# Designing a minibinder for a Salmonella PilN family protein

The target, a PilN family protein from Salmonella: MKLLLTAENGRTTALAANIPQLQQRQRQQQARLQRQAQRELTQAWQSILTDLANLLPEQAWLTSLNYQQETLELEGLARTFDALLTLETSLRHYVSFPLNRTGATRQDAQGRWQFHYQLTRSAARERAL

The starting minibinder: DVEEFAKEAFKALMSLFQDPEEAFKAFKELLIGMAKADGDDEEAEEEFEEAFEEFIEEFEEEE

Predicted complex (target, then binder):
């Protein structure tokens, strides 16, 4: 009885040893996919940030940039209203991260225009109606 | 590589901000937010944050 249970436990142990090898292969593949996804994400952000830098007028700048749930939130200041209008117009034509919502625009005590924009990464595809 | 692309992305981010310290903070928050938004597991997110802090330390030491 105990020898038969030991033999069956031996076969189960051999099968269990193969499970970790398969799990290691899965972990290695998941790690490669994660590294690839990180590279693609970093590369996409390089392009997005470069595009934003080119879109941003000289008299406007960011004070905050936040990304959550496929939404990019931009806050900043524009020295002139013309710079603010230029930025908003450029963002409306930016197809990679379409402008989804504009926050309240306020002028501070120094005459600078505070802006708050929300861009949504995938909204452009869903507007194909 | 990932670090090379991150440096170029950060360089573009620096041109968007007037204050380098705000740019550093925004870049860190941006990368952390992207990792969470993509549904990466917590272990991968922690490794990403550690690599990011090493990257920022290297960049700050250039000063």

Every structure and outcome here was computed, not measured in an assay.

Trial 1 tested E8G+M34L on the starting design, the initial running best. The binder's E8, in helix 1, rested against target Q46, and its M34, in helix 2, against target L41 and W45. The predicted hold on the target was essentially unchanged, so neither mutation was kept. G8 only grazed Q46, while L34 kept W45 and traded L41 for Y67. Leucine apparently made a fair hydrophobic substitute for methionine.

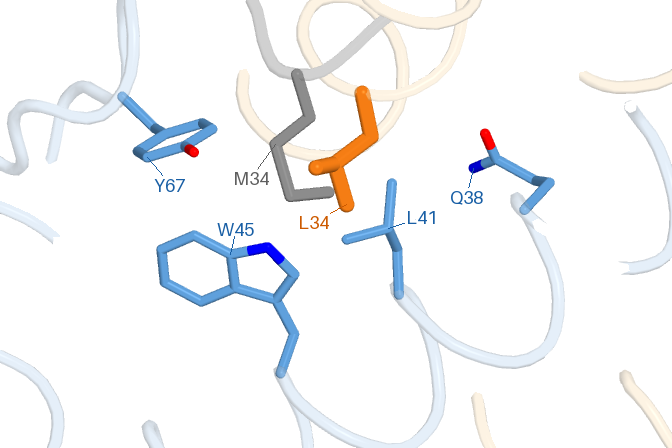
M34L near target Q38, L41, W45 and Y67, with the old side chain gray, the new one orange and target residues blue. Throughout, dashed lines are the polar contacts of just the one model drawn; only those that persist from model to model count as bonds in the text.

Trial 2 tried F17Y+E22F. F17, in the loop after the binder's first helix, lay against the target's strand residues L62, T63 and S64, and E22 in helix 2 brushed L62 and T63. The pair left a weaker predicted binder and was dropped. The model could not place it confidently, so either the added hydroxyl or the new ring may have been responsible.

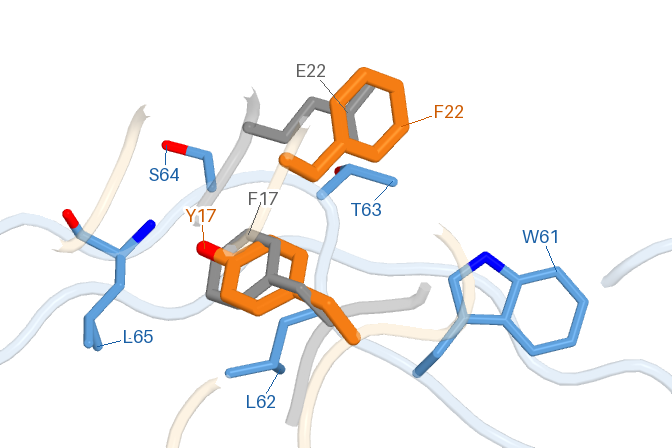
F17Y+E22F beside target residues W61 to L65.

Trial 3 made V2W+E22Q. The binder's V2, early in helix 1, had no stable contact, and E22 only skimmed target L62 and T63. These brought no real shift in predicted binding and were not kept. W2 found no steady partner and Q22 stayed peripheral, suggesting that the charge at 22 mattered little.

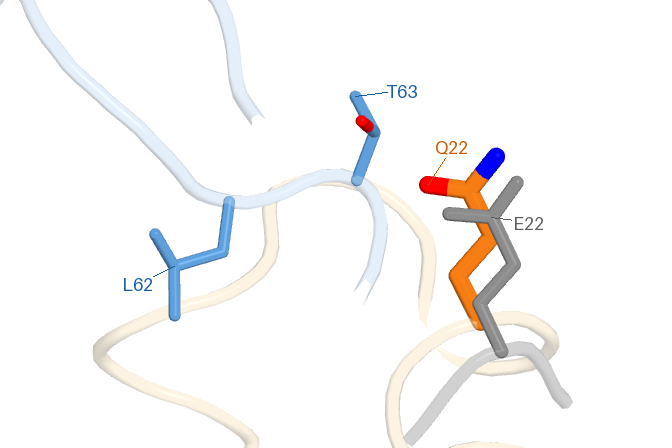
E22Q next to target L62 and T63.

Trial 4 combined F17V+M34Q, changing the binder's ring against target L62 to S64 and its methionine against target L41 and W45. The computed verdict was detrimental, and both were discarded. No reliable pose emerged. Valine is much smaller than phenylalanine and glutamine is more polar than methionine, so either could have weakened hydrophobic packing.

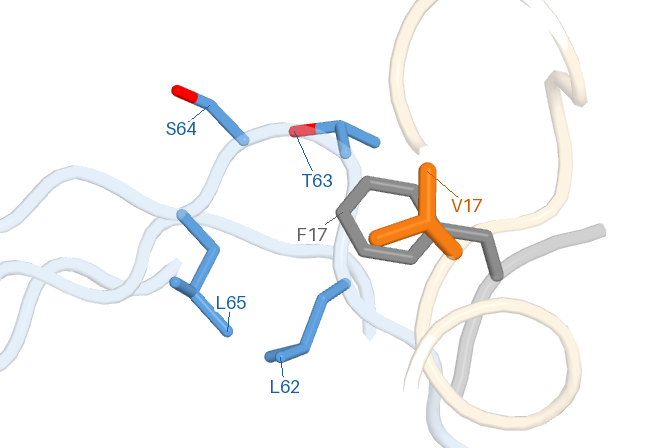
F17V against target L62, T63, S64 and L65.

Trial 5 tested A12I+F17L. A12, in the binder's helix 1, sat against target L49, and F17 against the target strand. The variant was predicted to bind worse and was set aside. Its placement was uncertain, but isoleucine might have crowded a space suited to alanine, or leucine might have replaced the flat ring poorly.

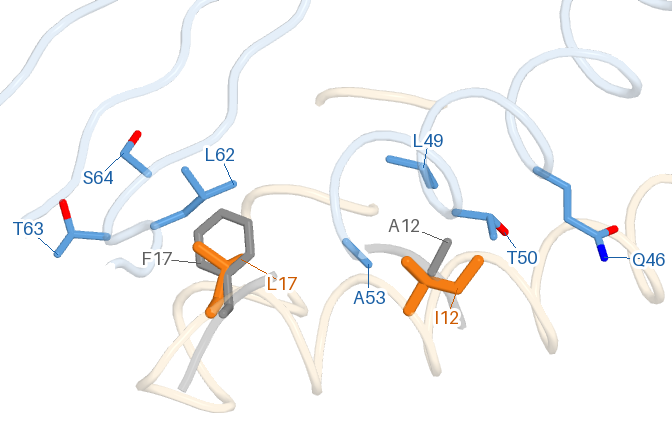
A12I+F17L among target Q46, L49, T50, A53 and L62 to S64.

Trial 6 paired E8R+F17W, reversing the binder's charge beside target Q46 and enlarging its ring against target L62 to S64. The predicted hold loosened, and neither was retained. With no trustworthy pose the cause remained unclear, although F17 was now common to every pair that had lost ground.

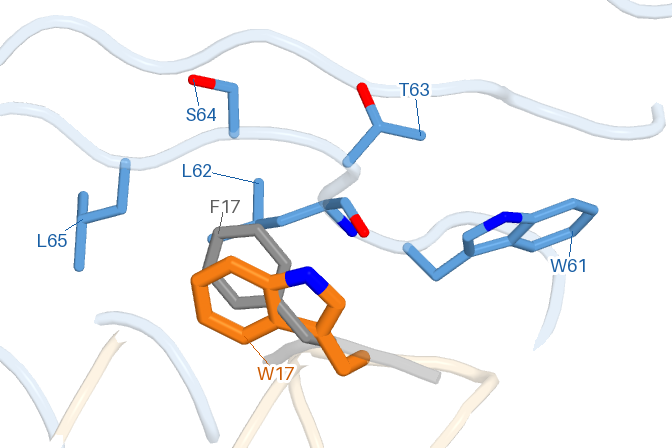
F17W alongside target W61 to L65.

Trial 7 introduced V2L+D38F, in the binder's helices 1 and 2. Neither old residue had a steady contact with the target. The pair left a stronger predicted binder, which became the running best. F38 settled against the target's helical A37, Q38 and L41, and L2 brushed target Q38 and T42, though binder L30 lost target Y67. A ring covering more of the target helix is a likely explanation, but it was never tested apart from V2L.

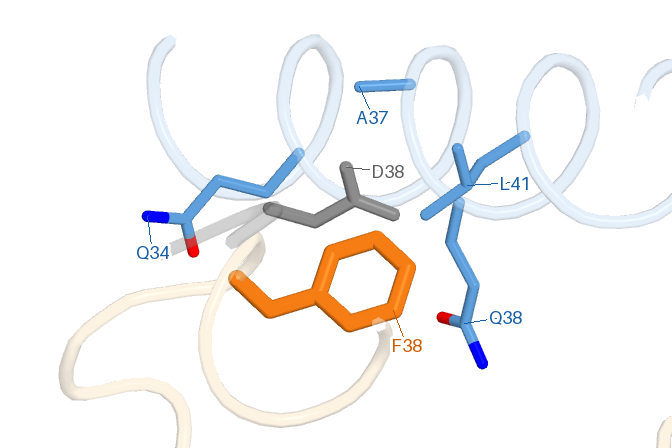
D38F near target Q34, A37, Q38 and L41, with the old binder laid onto the new pose.

Trial 8 tried F17L+A26I. In the running best, F17 spanned target L62 to L65, and A26 in helix 2 just reached target L65. A large decline in predicted binding followed, and the pair was rejected. There was no dependable pose to inspect. Losing the ring while adding a branched side chain near the same strand may have spoiled the fit twice over.

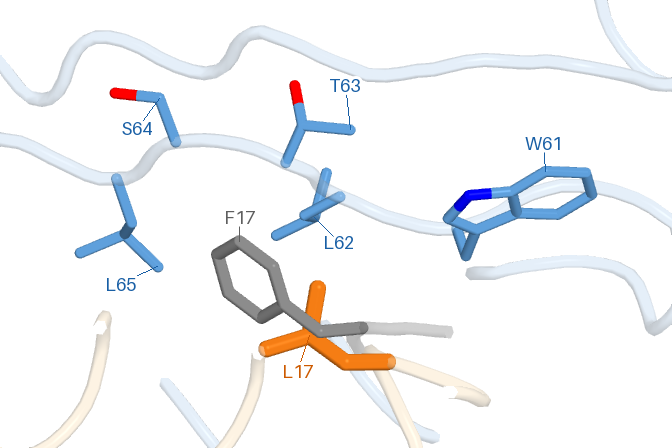
F17L next to target W61 to L65.

Trial 9 made S15V+A26M. The binder's S15, in helix 1, grazed target A53, as A26 did target L65. The prediction judged this detrimental, so both were dropped. The binder could not be positioned with confidence. Both mutations enlarged small residues, perhaps where there was little room to spare.

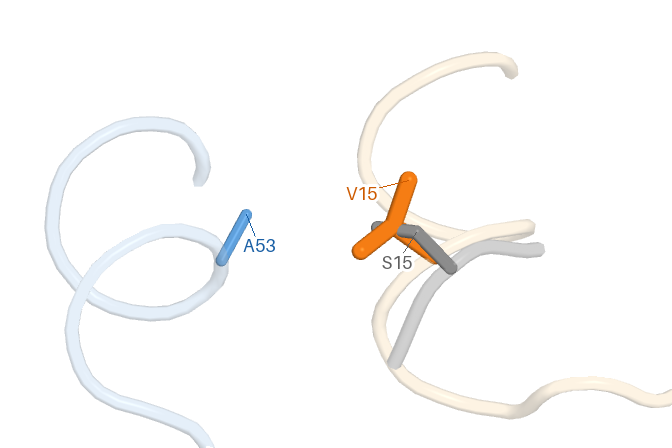
S15V beside target A53.

Trial 10 tested L16F+D41S. L16, at the end of the binder's helix 1, nestled against target L52, A53, L56 and L62, and shared a backbone hydrogen bond with L62. The binder's loop residue D41 lightly touched target Q34. The variant was expected to bind worse and was not kept. F16 preserved those contacts and added target L49, S41 hydrogen-bonded to Q34, and binder L2 and L30 gained packing. The contacts do not explain the decline, though a rigid ring may have fitted awkwardly.

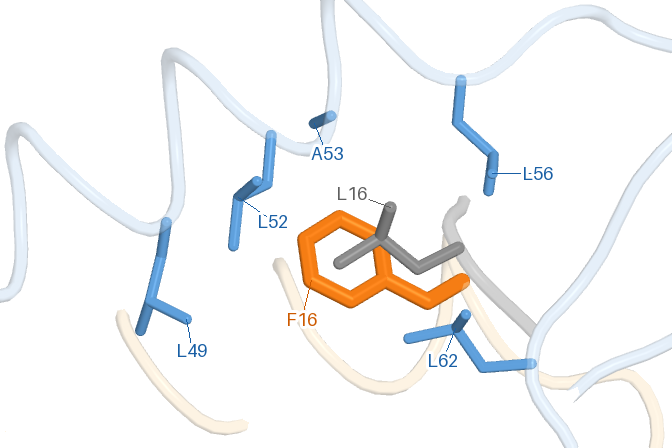
L16F among target L49, L52, A53, L56 and L62.

Trial 11 combined Q18L+M34H. The binder's loop residue Q18 leaned on target W61 and hydrogen-bonded to it, while M34 lay against target L41, T42 and W45. The modelled hold loosened, and the running best stood. L18 still touched W61 but lost the hydrogen bond, and H34 kept only L41. A new backbone hydrogen bond from binder F38 to target Q34 apparently could not offset these losses.

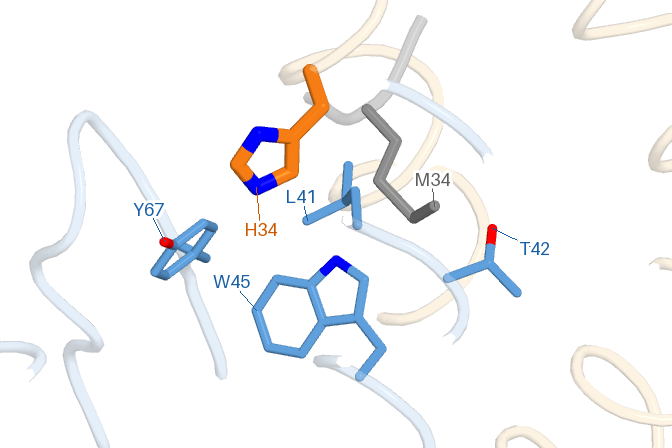
M34H near target L41, T42, W45 and Y67.

Trial 12 paired F17W+L30F. F17 covered target L62 to L65, and L30, in the binder's helix 2, rested on target W45. This left a far weaker predicted binder, which was discarded. No convincing pose was found, so overcrowding by two larger side chains is only a guess.

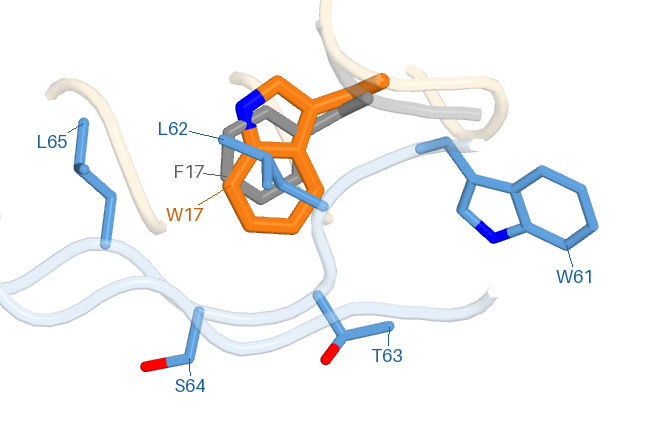
F17W against target W61 to L65.

Trial 13 tried F17L+D41N, changing the binder's ring on the target strand and the aspartate that grazed target Q34. Predicted binding declined, and neither was kept. The pose was again unresolved. Since D41N was a mild change at the edge of the interface, losing F17 seems the likelier cause.

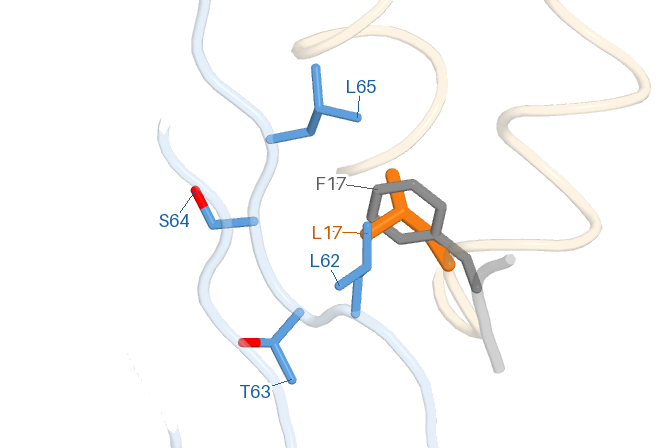
F17L beside target L62 to L65.

Trial 14 made F5D+A6L in the binder's helix 1. F5 lay against target T42, W45 and Q46, while A6 had no lasting contact. The computed verdict was beneficial, and this became the running best. D5 formed a salt bridge with target R39, hydrogen-bonded to Q43 and touched T42. L6 also met T42, and binder A9 and A26 packed against target Q46 and L65, respectively. Aspartate plausibly suited this polar stretch while leucine replaced some of the ring's packing, though their contributions cannot be separated.

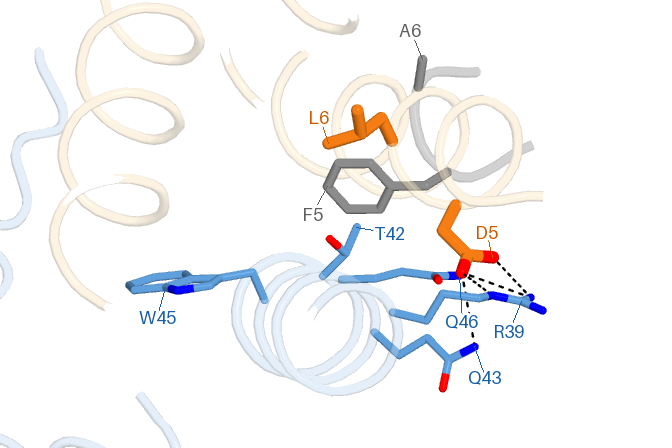
F5D+A6L near target R39, T42, Q43, W45 and Q46.

Trial 15 tested D5N+L16V. The binder's D5 engaged target R39, T42 and Q43, and its L16 sat against target L52, A53 and L62. The variant was predicted to bind worse and was dropped. N5 hydrogen-bonded to T42 but lost the salt bridge and Q43. V16 kept the backbone bond to L62 but exchanged L52 for L56. Elsewhere, binder L2 gained target T42, A26 lost target L65, and E47 lost a hydrogen bond to target Q38. The missing charge, the shorter side chain or both probably hurt.

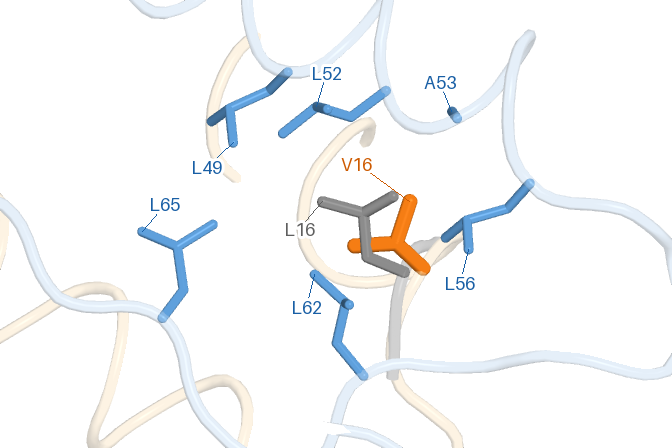
L16V among target L49, L52, A53, L56, L62 and L65.

Trial 16 combined A12G+E47I. The binder's A12 touched target L49, and its E47, in helix 3, hydrogen-bonded to target Q38. The predicted hold loosened, so neither was carried forward. G12 scarcely reached L49, and I47 merely brushed target R35. Either loss could have mattered, and glycine also tends to destabilize helices.

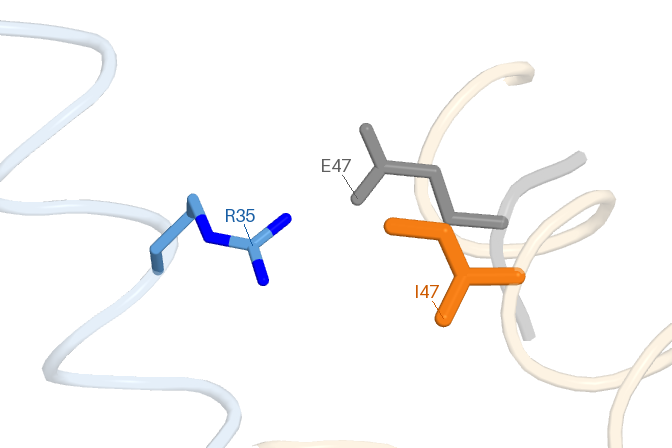
E47I near target R35, with the old binder laid onto the new pose.

Trial 17 introduced Q18K+G33E. The binder's Q18 rested on target W61, and G33 in helix 2 grazed target Y67. The pair left a stronger predicted binder, the new running best. E33 reached target Y67 and Q68, and binder E29 gained a hydrogen bond to target N66, while E47 lost its bond to target Q38. K18 stayed on W61 but sat near the like-charged target R79. Added strand contact and a helix-friendly replacement for glycine may have outweighed that repulsion.

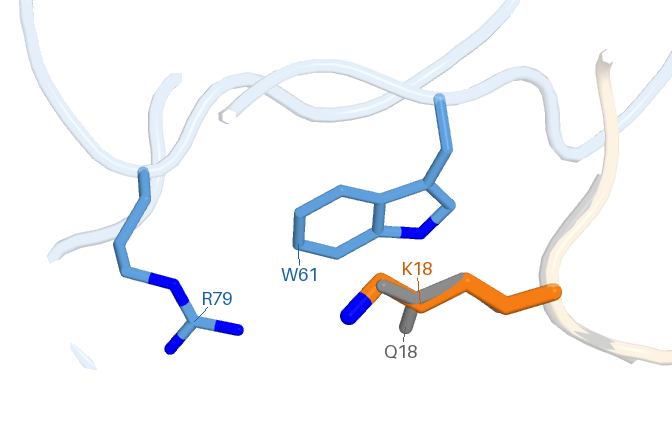
Q18K beside target W61 and R79.

Trial 18 tried D1S+L16M. D1, at the binder's tip, skimmed target R39, and L16 lay against target L52, A53 and L62. Predicted binding showed no real shift, and the running best stayed. S1 made no steady contact, while M16 kept leucine's partners and backbone bond and added target L56. Flexible methionine seemed to fit about as well as leucine.

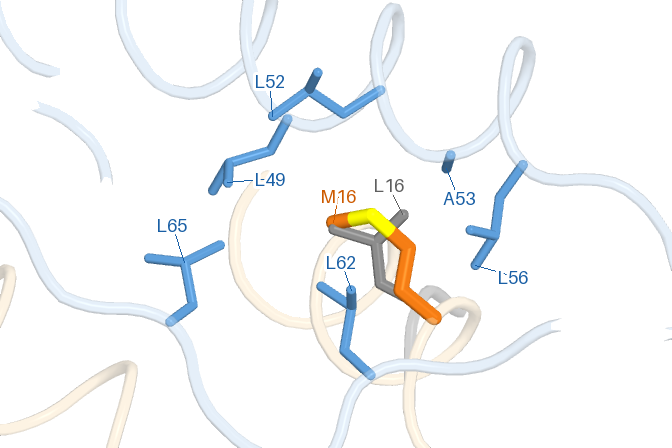
L16M among target L49, L52, A53, L56, L62 and L65.

Trial 19 paired A9P+L30I. The binder's A9, in helix 1, touched target Q46, and its L30 met target W45 and Y67. The computed verdict was beneficial, and both were kept. P9 stayed against Q46, while I30 held W45 and swapped Y67 for L49 and L65. Binder L16 gained target L56, though D5 lost target Q43 and F17 lost target L65. Isoleucine bridging the target's helix and strand may explain the gain. Proline usually disrupts helices, and its role was not isolated.

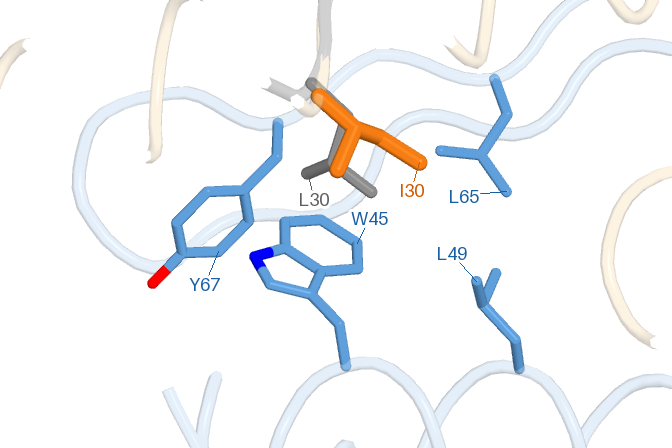
L30I among target W45, L49, L65 and Y67.

The overall best design carried V2L+F5D+A6L+A9P+Q18K+L30I+G33E+D38F. It was predicted to bind far better than the start, with a confidently modelled interface.

Its sequence: DLEEDLKEPFKALMSLFKDPEEAFKAFKEILIEMAKAFGDDEEAEEEFEEAFEEFIEEFEEEE

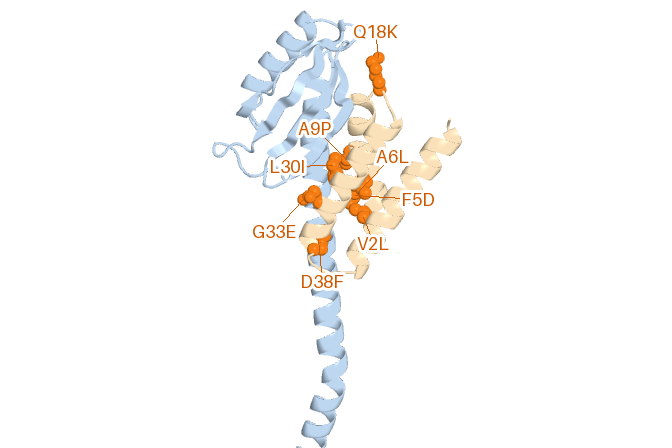
The final complex, with the target pale blue, the binder pale orange and side chains that differ from the start as orange spheres.

The predictions favor a hydrophobic center spanning the target's helix and neighboring strand, although every mutation was tested with a partner, so single-position preferences are inferences. Binder position 16 appears to need leucine or methionine against target L52, A53, L56 and L62, along with a backbone hydrogen bond to L62. Phenylalanine is favored at 17, against target L62 to S64, since every variant replacing it fared worse. Binder A12 and L13 cover target L49, I30 links W45, L49 and L65, and methionine or leucine at 34 covers W45. F38 extends the packing to target A37 and Q38.

At the rim, the predictions favor an acid at binder position 5 facing target R39, leucine at 6 against T42, and a long, polar-tipped side chain at 18 on W61. The final model also has binder D41 and E47 hydrogen-bonding to target Q34 and Q38, respectively. They argue against replacing F17, valine or phenylalanine at 16, polar residues at 34, glycine or isoleucine at 12, and extra bulk at 26.